# Fitting a minibinder to a Geobacteraceae protein

An arginine sits on a loop of the target, offering a positive charge, hydrogen bond donors and a long stem to pack against. It belongs to a fibronectin type-III domain-containing protein from Geobacteraceae, and facing it is a minibinder of 94 residues and three helices. Every structure and binding outcome here is computed, and none is measured.

Target sequence: MKPQASVIAFEFGHTPHETVQIARTVKVMLLSHDHPNLTGPWPSWLTSPEVLGDDADKLDAVSERAVNHDTTLVQQRDELHMAVKKRLVRIAQFVELAVDGDRNALTRAGFKVRPLHVKKTYTGPPPAPELSVTHGKVSGTFAAKITRYMGAKSYRVQITDQDPSMNPTWIDVDDFPLASKILIPGREPGKLYWIRASILSSAGRGPWCLPVCIRSL

Starting binder: SSDEEVELNAENFKKFLLDNFGDFVKEKMKELGFGDIEEDEDAKEDFEELIEKLLDDFEDEDGDNPEFTLSQMDDLAILFLVSMEDIKEELQSQ

Predicted complex (target, then binder):
Amino acid sequence: MKPQASVIAFEFGHTPHETVQIARTVKVMLLSHDHPNLTGPWPSWLTSPEVLGDDADKLDAVSERAVNHDTTLVQQRDELHMAVKKRLVRIAQFVELAVDGDRNALTRAGFKVRPLHVKKTYTGPPPAPELSVTHGKVSGTFAAKITRYMGAKSYRVQITDQDPSMNPTWIDVDDFPLASKILIPGREPGKLYWIRASILSSAGRGPWCLPVCIRSL
Amino acid sequence: SSDEEVELNAENFKKFLLDNFGDFVKEKMKELGFGDIEEDEDAKEDFEELIEKLLDDFEDEDGDNPEFTLSQMDDLAILFLVSMEDIKEELQSQ
Repeated sequence: MKPQASVIAFEFGHTPHETVQIARTVKVMLLSHDHPNLTGPWPSWLTSPEVLGDDADKLDAVSERAVNHDTTLVQQRDELHMAVKKRLVRIAQFVELAVDGDRNALTRAGFKVRPLHVKKTYTGPPPAPELSVTHGKVSGTFAAKITRYMGAKSYRVQITDQDPSMNPTWIDVDDFPLASKILIPGREPGKLYWIRASILSSAGRGPWCLPVCIRSL
Repeated sequence: SSDEEVELNAENFKKFLLDNFGDFVKEKMKELGFGDIEEDEDAKEDFEELIEKLLDDFEDEDGDNPEFTLSQMDDLAILFLVSMEDIKEELQSQ
């Protein structure tokens, strides 16, 4: 069976009270969770369960005060409601990764899980992409564009200063998440380069396109 | 109301985002440096690609798209906003 996409049902409540209840439940269940990857210290970049609970309490308090349609309090409630949902999304993403998608562990953290579905299967690796390269705004920078491919996870870009007909050494620039946001910096002005790309999908990596030749400025 | 289901595909979700979160989406894309989706064709292509990347995680093997309630679509929109931040951070680290 193919690897499953996101397992969490991202259902974090329609009303502020529903979201508060969910956030408080998630706090309690995470603080008592026994999965080995969840019992250690939390990443410093992530909202802790305690902070999530504090934010839920703030949302609850503002929501009670907003019942008389005070426009300032309603705006504050809506902003905090969105903020709490964003924290729930971030925590859910971390937990799903930490438990390797274990549905039972996710439920014991207070998250709803999606019904079992098999992720869409692509029938074969993607084709060689169409690549164009222009000069970037800064000396020594190239800007690349690739024709977007449905199902692309990333676009790998390589560069060489060696003639492609002479069995060159290709240097990885990076794997890029978007087809049109590709910058290749740090190239020697006046020097000739060749650039190629390939597409990665769930069905594998496709072939390299024909190299594009461009002289750095 | 929130228990009605909508077929989840790129066109329906794009319309939902623009109809219900349009100001947030436009401002977030400008803030993150993708550009103005109404004026910049590259920004519009990025917006559509970002939607496709998100929805790739939810599409069924049998070609049937899942159905989401409007409440689920709201939360998926929040996930979309978060995913834009993550992709921009990845781009800035390159």

That arginine is the target's R148. Mutations are always in the binder, and each variant is built on and compared with the current lead, at first the starting design.

## Around the target's R148 and K181

What happens with E49H, in the binder's second helix?

Prediction: The variant is far less likely to bind, by the model, and is dropped. Binder E49 packs against target R148, L178 and A179 and hydrogen bonds to the A179 backbone. With histidine, no reliable pose emerges. Losing a negative charge beside an arginine may matter in this background.

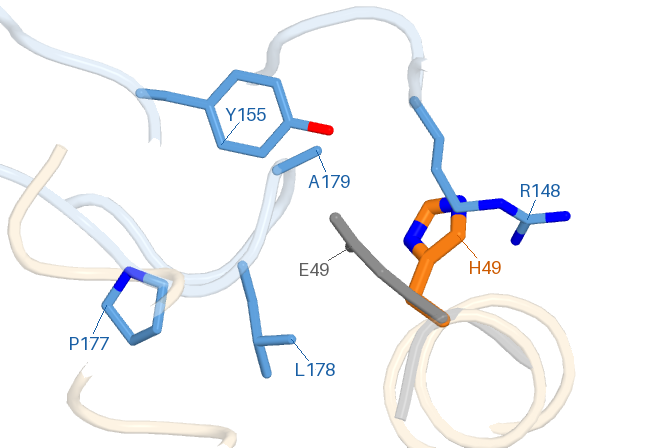
E49H on the earlier pose near target R148, L178 and A179, with the old side chain gray, the new one orange and target residues blue. Only one of the repeated predictions is pictured each time, with dashes for its possible hydrogen bonds; some don't hold up in repeat predictions, and the text doesn't count them.

How does F34Q, in the loop after the first helix, fare?

Prediction: The model finds it more likely to bind, and it becomes the current lead. Phenylalanine lies against target K181, while glutamine touches both K181 and L178. The salt bridge to K181 also passes from binder D46 to D40. A flexible polar side chain plausibly suits this partly charged loop better than an aromatic ring.

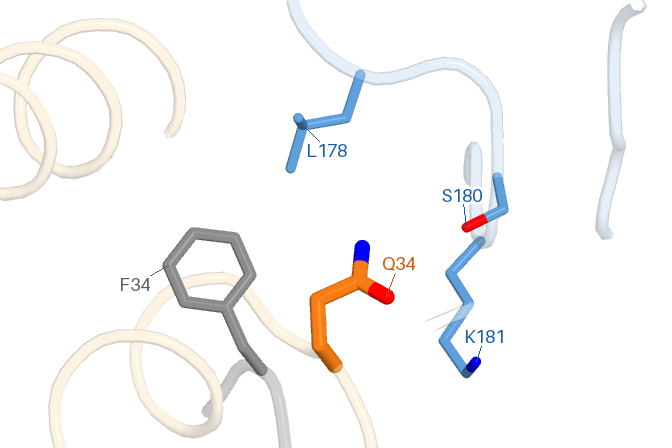
F34Q beside target L178, S180 and K181.

What does D46E do in the second helix?

Prediction: Binding becomes less likely in the model, so aspartate stays. Binder D46 forms a salt bridge with target R148, packs on L178 and hydrogen bonds to S180. Glutamate trades all this for packing on K181. The charge is the same, so the extra carbon probably puts the carboxylate out of register.

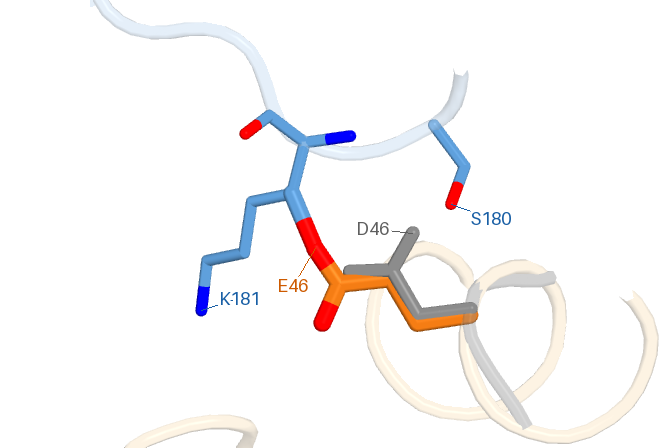
D46E near target S180 and K181, with the old binder laid onto the new pose.

And D42N, a turn earlier?

Prediction: It is about as likely to bind, by the model, and is not kept. Binder D42 lies against target K145 and S180, pairs with the K145 charge and hydrogen bonds through its backbone to R148. Asparagine only grazes K145 and S180. The salt bridge appears dispensable, perhaps offset by new contacts from binder E49, K53 and E59.

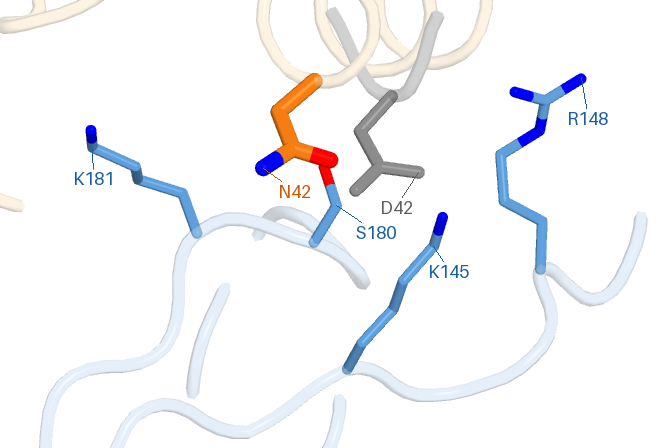
D42N near target K145, R148 and S180.

## The binder's third helix and its neighbors

Does I78V, in the third helix, change anything?

Prediction: The modelled chance of binding hardly moves, and isoleucine stays. Both side chains rest on M82, K85 and K86 in a target helix. Valine, also branched and hydrophobic, seems to cover this surface adequately with one carbon fewer.

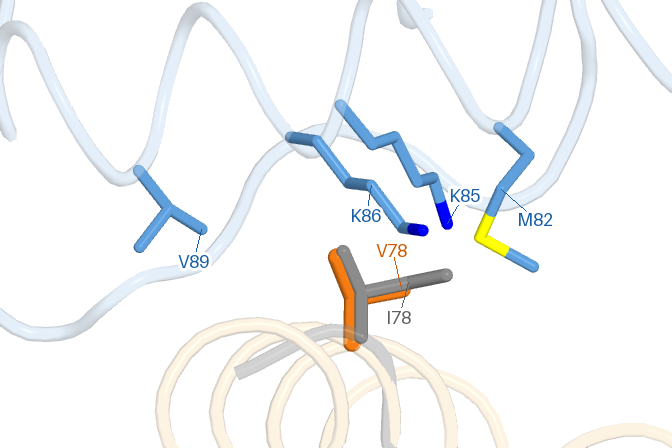
I78V against target M82, K85 and K86.

What about E49V/I78L/Q94K, spanning two helices and the binder's end?

Prediction: This variant is much less likely to bind, by the model, and is set aside. In the current lead, binder E49 has a salt bridge to target R148 and a hydrogen bond to Y155. Binder I78 sits on the target helix, and Q94 touches target D174 and the D175 backbone. The variant has no dependable pose. Valine cannot supply glutamate's polar bonds, but no mutation can be singled out.

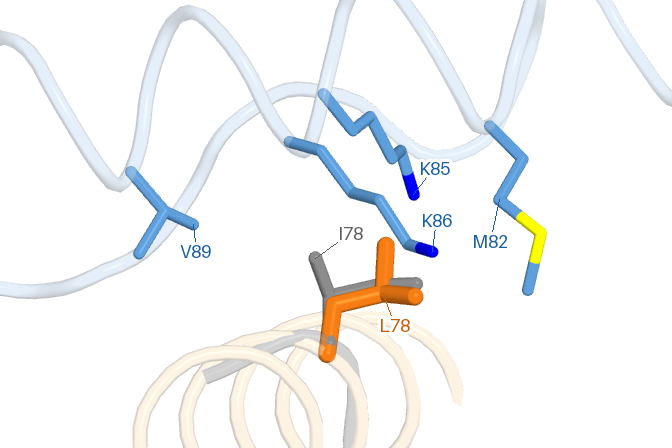
I78L near target M82, K85 and K86.

How does the third helix take L81T?

Prediction: The model makes binding far less likely, and leucine is retained. Binder L81 only brushes target K86, yet with threonine the complex cannot be placed with confidence. That contact does not explain the result. Threonine is polar and a poorer helix former, so it may unsettle the binder itself.

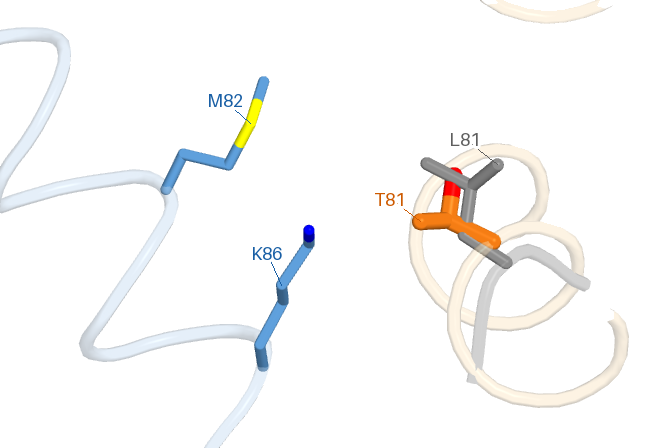
L81T near target M82 and K86.

What follows from L79R, in the same helix?

Prediction: It is more likely to bind, by the model, and takes over as the current lead. Leucine packs against target F10, and arginine does too, as its long stem allows. However, it brings a positive charge near target R114, and binder D57 loses a backbone hydrogen bond to that residue. These contacts leave the gain unexplained.

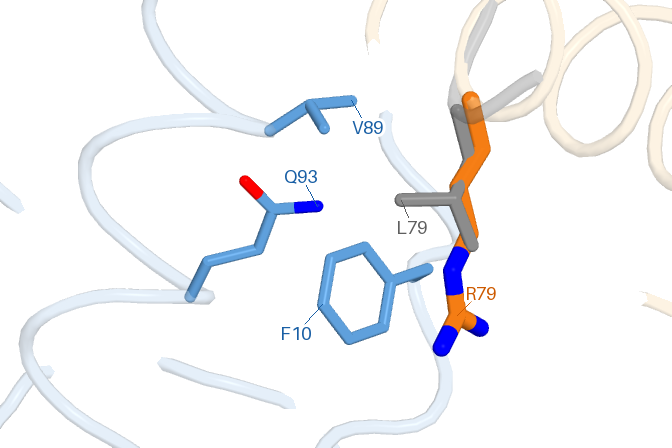
L79R beside target F10, V89 and Q93.

What of D75A, one turn back?

Prediction: The model rates binding about equally likely, so the current lead stands. Binder D75 hydrogen bonds to the backbone of target F12 and forms a salt bridge with K85. Alanine simply packs on F12, while binder F58 gains contact with target I8 and L116. Nonpolar packing may make up for the lost polar bonds.

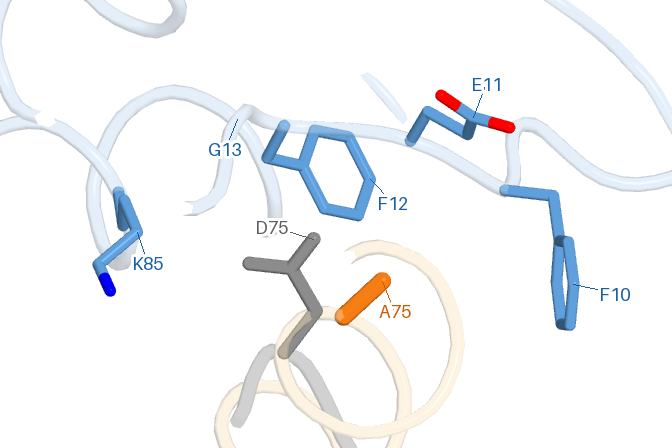
D75A near target F10, F12 and K85.

Does I87L matter, farther along the third helix?

Prediction: It is neither more nor less likely to bind, by the model, and is not adopted. Either isomer packs on target P177, suggesting that the proline ring accepts hydrophobic cover with either branching pattern.

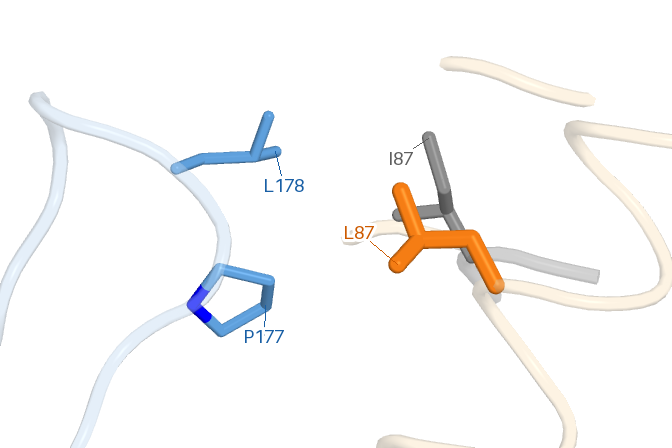
I87L beside target P177 and L178.

## Across the target's loops and helix

What does F24Y/E49H/D75A do, with one mutation in each helix?

Prediction: Together they make binding more likely in the model, and all three enter the current lead. Binder Y24 keeps phenylalanine's packing on target M82 and adds a hydrogen bond to K86, as its hydroxyl permits. Binder H49 gives up glutamate's bonds to target R148 and Y155, instead packing along R148, Y149 and M150 and hydrogen bonding to the Y149 backbone. Binder A75 exchanges its polar bonds for packing on target F10 and F12.

None can take the credit alone. D75A by itself changed little, and E49H was strongly unfavorable in the starting design, so histidine's effect appears to depend on the surrounding sequence.

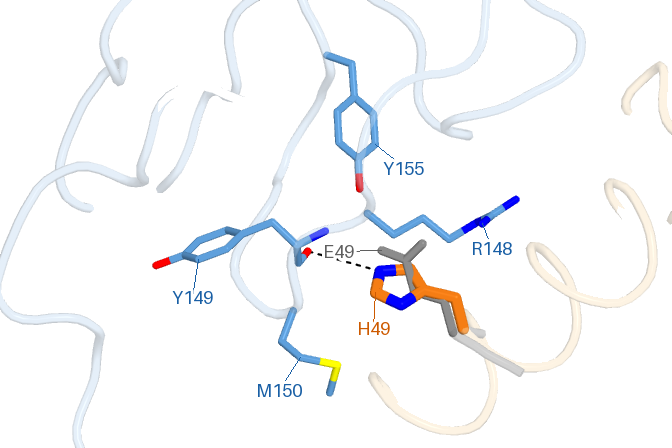
E49H beside target R148, Y149, M150 and Y155.

What if Q34F restores the loop's original residue?

Prediction: By the model, the variant is far less likely to bind, and glutamine stays. Binder Q34 now packs on target L178 and K181 and hydrogen bonds to S180, including its backbone. Phenylalanine keeps only the L178 contact, and binder D42 loses contacts with target K145 and R148. A ring cannot replace the amide's hydrogen bonds, which may help hold this region together.

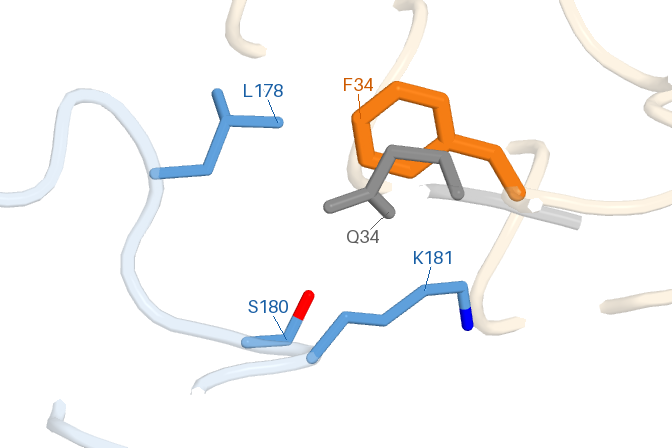
Q34F near target L178, S180 and K181.

How does I87L fare in this background?

Prediction: Its modelled likelihood of binding is again about the same, and isoleucine remains. Leucine takes over the packing on target P177 with no changes elsewhere, so the two still look interchangeable.

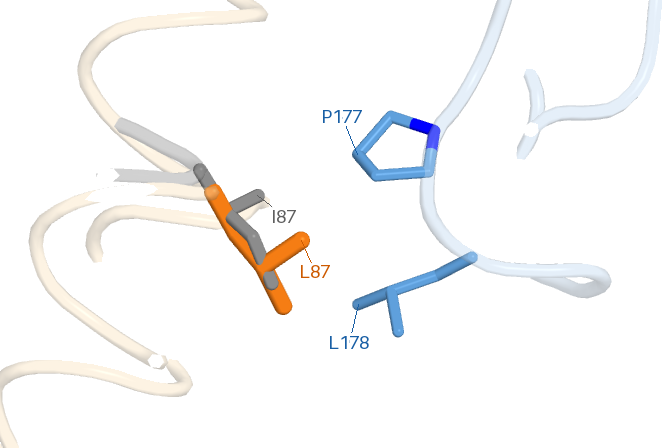
I87L next to target P177 and L178.

What happens with E85W, in the third helix?

Prediction: Binding is much less likely, according to the model, and the mutation is discarded. Binder E85 packs on target K86 and forms salt bridges with both K86 and R90. Tryptophan yields no credible pose. It removes the charge that complements this basic pair, and its bulk may add to the problem.

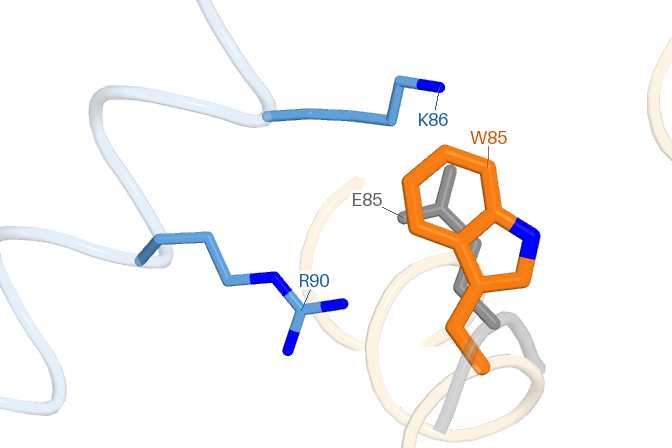
E85W on the earlier pose near target K86 and R90.

What does Q34A do in the binder's loop?

Prediction: The model judges it less likely to bind, so glutamine is kept. Alanine scarcely reaches target L178 and loses the contacts with S180 and K181. Binder D46 also loses its hydrogen bond to the S180 backbone. With both a small and a large nonpolar residue trailing glutamine, its combination of reach and hydrogen bonding is the likely advantage.

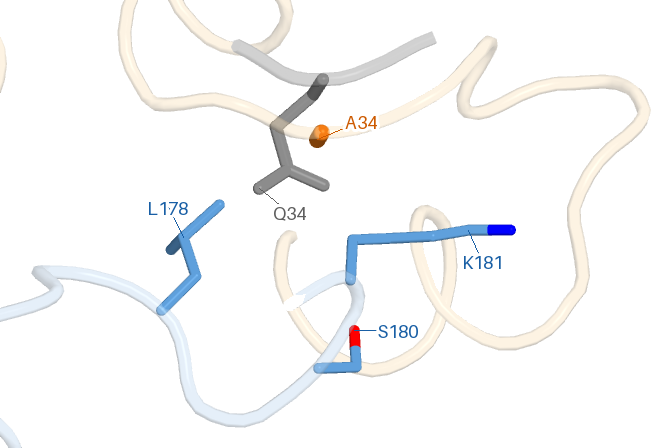
Q34A near target L178, S180 and K181.

## Around the target's F10, H14 and P177

How does F21E/F58V/Q72F fare, in the first helix, the second loop and the third helix?

Prediction: It comes out far less likely to bind in the model and is not carried forward. In the current lead, binder F21 packs on target M82, F58 on I8, F10 and L116, and Q72 on F10 and E11. No trustworthy pose remains. Putting a charge against methionine or shrinking the side chain on a hydrophobic patch could each be costly, but the three effects cannot be separated.

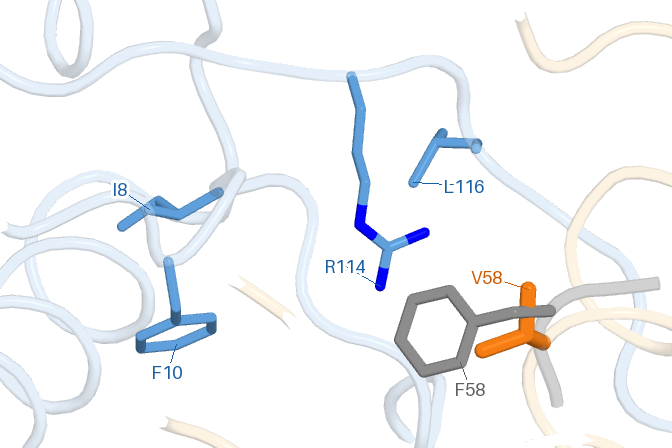
F58V near target I8, F10 and L116.

What about Q72L alone, early in the third helix?

Prediction: This variant is far less likely to bind, by the model, and glutamine stays. Binder Q72 lies against target F10 and E11, whereas leucine finds no consistent partner. The pose shifts: binder F21 and Y24 leave target M82 for R90 and W45, respectively. A polar side chain may suit the spot beside E11, though local contacts hardly explain so broad a move.

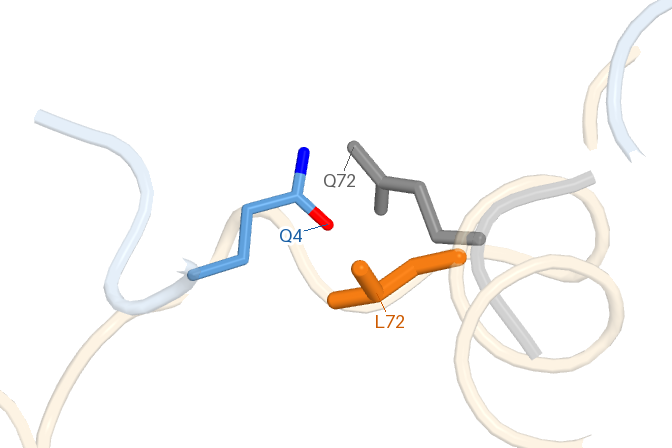
Q72L near target Q4, with the old binder laid onto the new pose.

What comes of E61L/L70F/L91I, in the second loop and at both ends of the third helix?

Prediction: The modelled likelihood of binding drops sharply, and the current lead is retained. Binder E61 touches target H117, L70 just brushes H14, and L91 packs on P177. The variant settles into no convincing pose. A more hydrophobic loop, a bulkier ring or altered branching might be responsible, but these modest contacts do not say which.

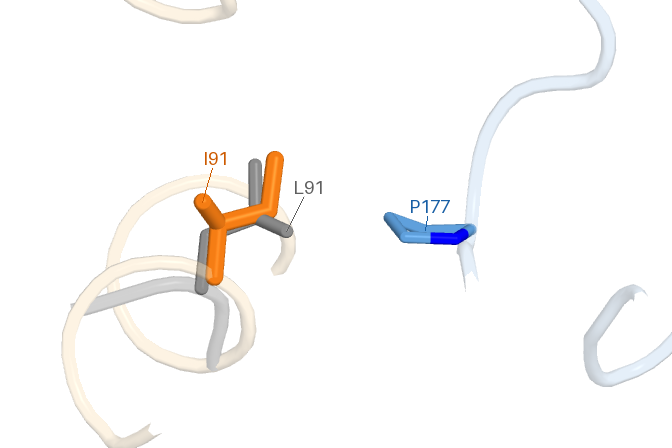
L91I on the earlier pose beside target P177.

## What this target wants

The best design overall carries F24Y/F34Q/E49H/D75A/L79R. It is far more likely to bind than the starting design, by the model, and its interface is predicted with confidence.

Final binder: SSDEEVELNAENFKKFLLDNFGDYVKEKMKELGQGDIEEDEDAKEDFEHLIEKLLDDFEDEDGDNPEFTLSQMDALAIRFLVSMEDIKEELQSQ

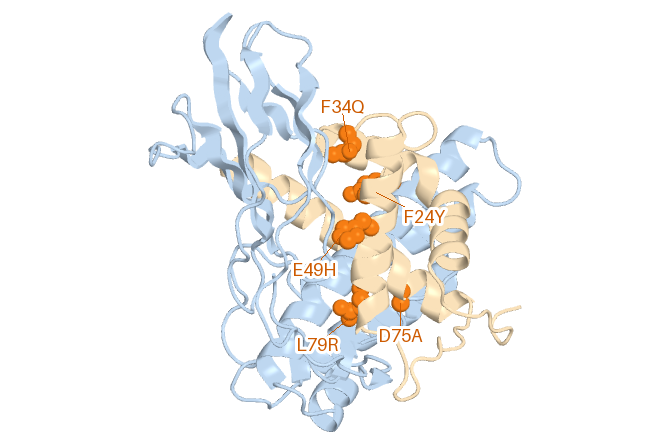
The final complex, with the target pale blue, the binder pale orange and the side chains that differ from the start as orange spheres.

Around target R148 and S180, the predictions favor polar side chains of the proper length: glutamine at binder 34 and aspartate at 46. Histidine at binder 49 lies along target R148 to M150, but is favored only in the later combination.

On the target helix, they favor an acid at binder 85, between target K86 and R90. The final model also covers target M82 with binder F21, Y24 and L81, and sets binder I78 and V82 against the lysine stems and V89.

Around target F10, the favored design packs binder F58, Q72 and A75. Arginine is preferred to leucine at binder 79, and in the final model it forms a salt bridge with target E96.

There is predicted latitude for asparagine at binder 42, valine at 78 and leucine at 87. The predictions argue against phenylalanine or alanine at binder 34, glutamate at 46, leucine at 72, threonine at 81 and tryptophan at 85.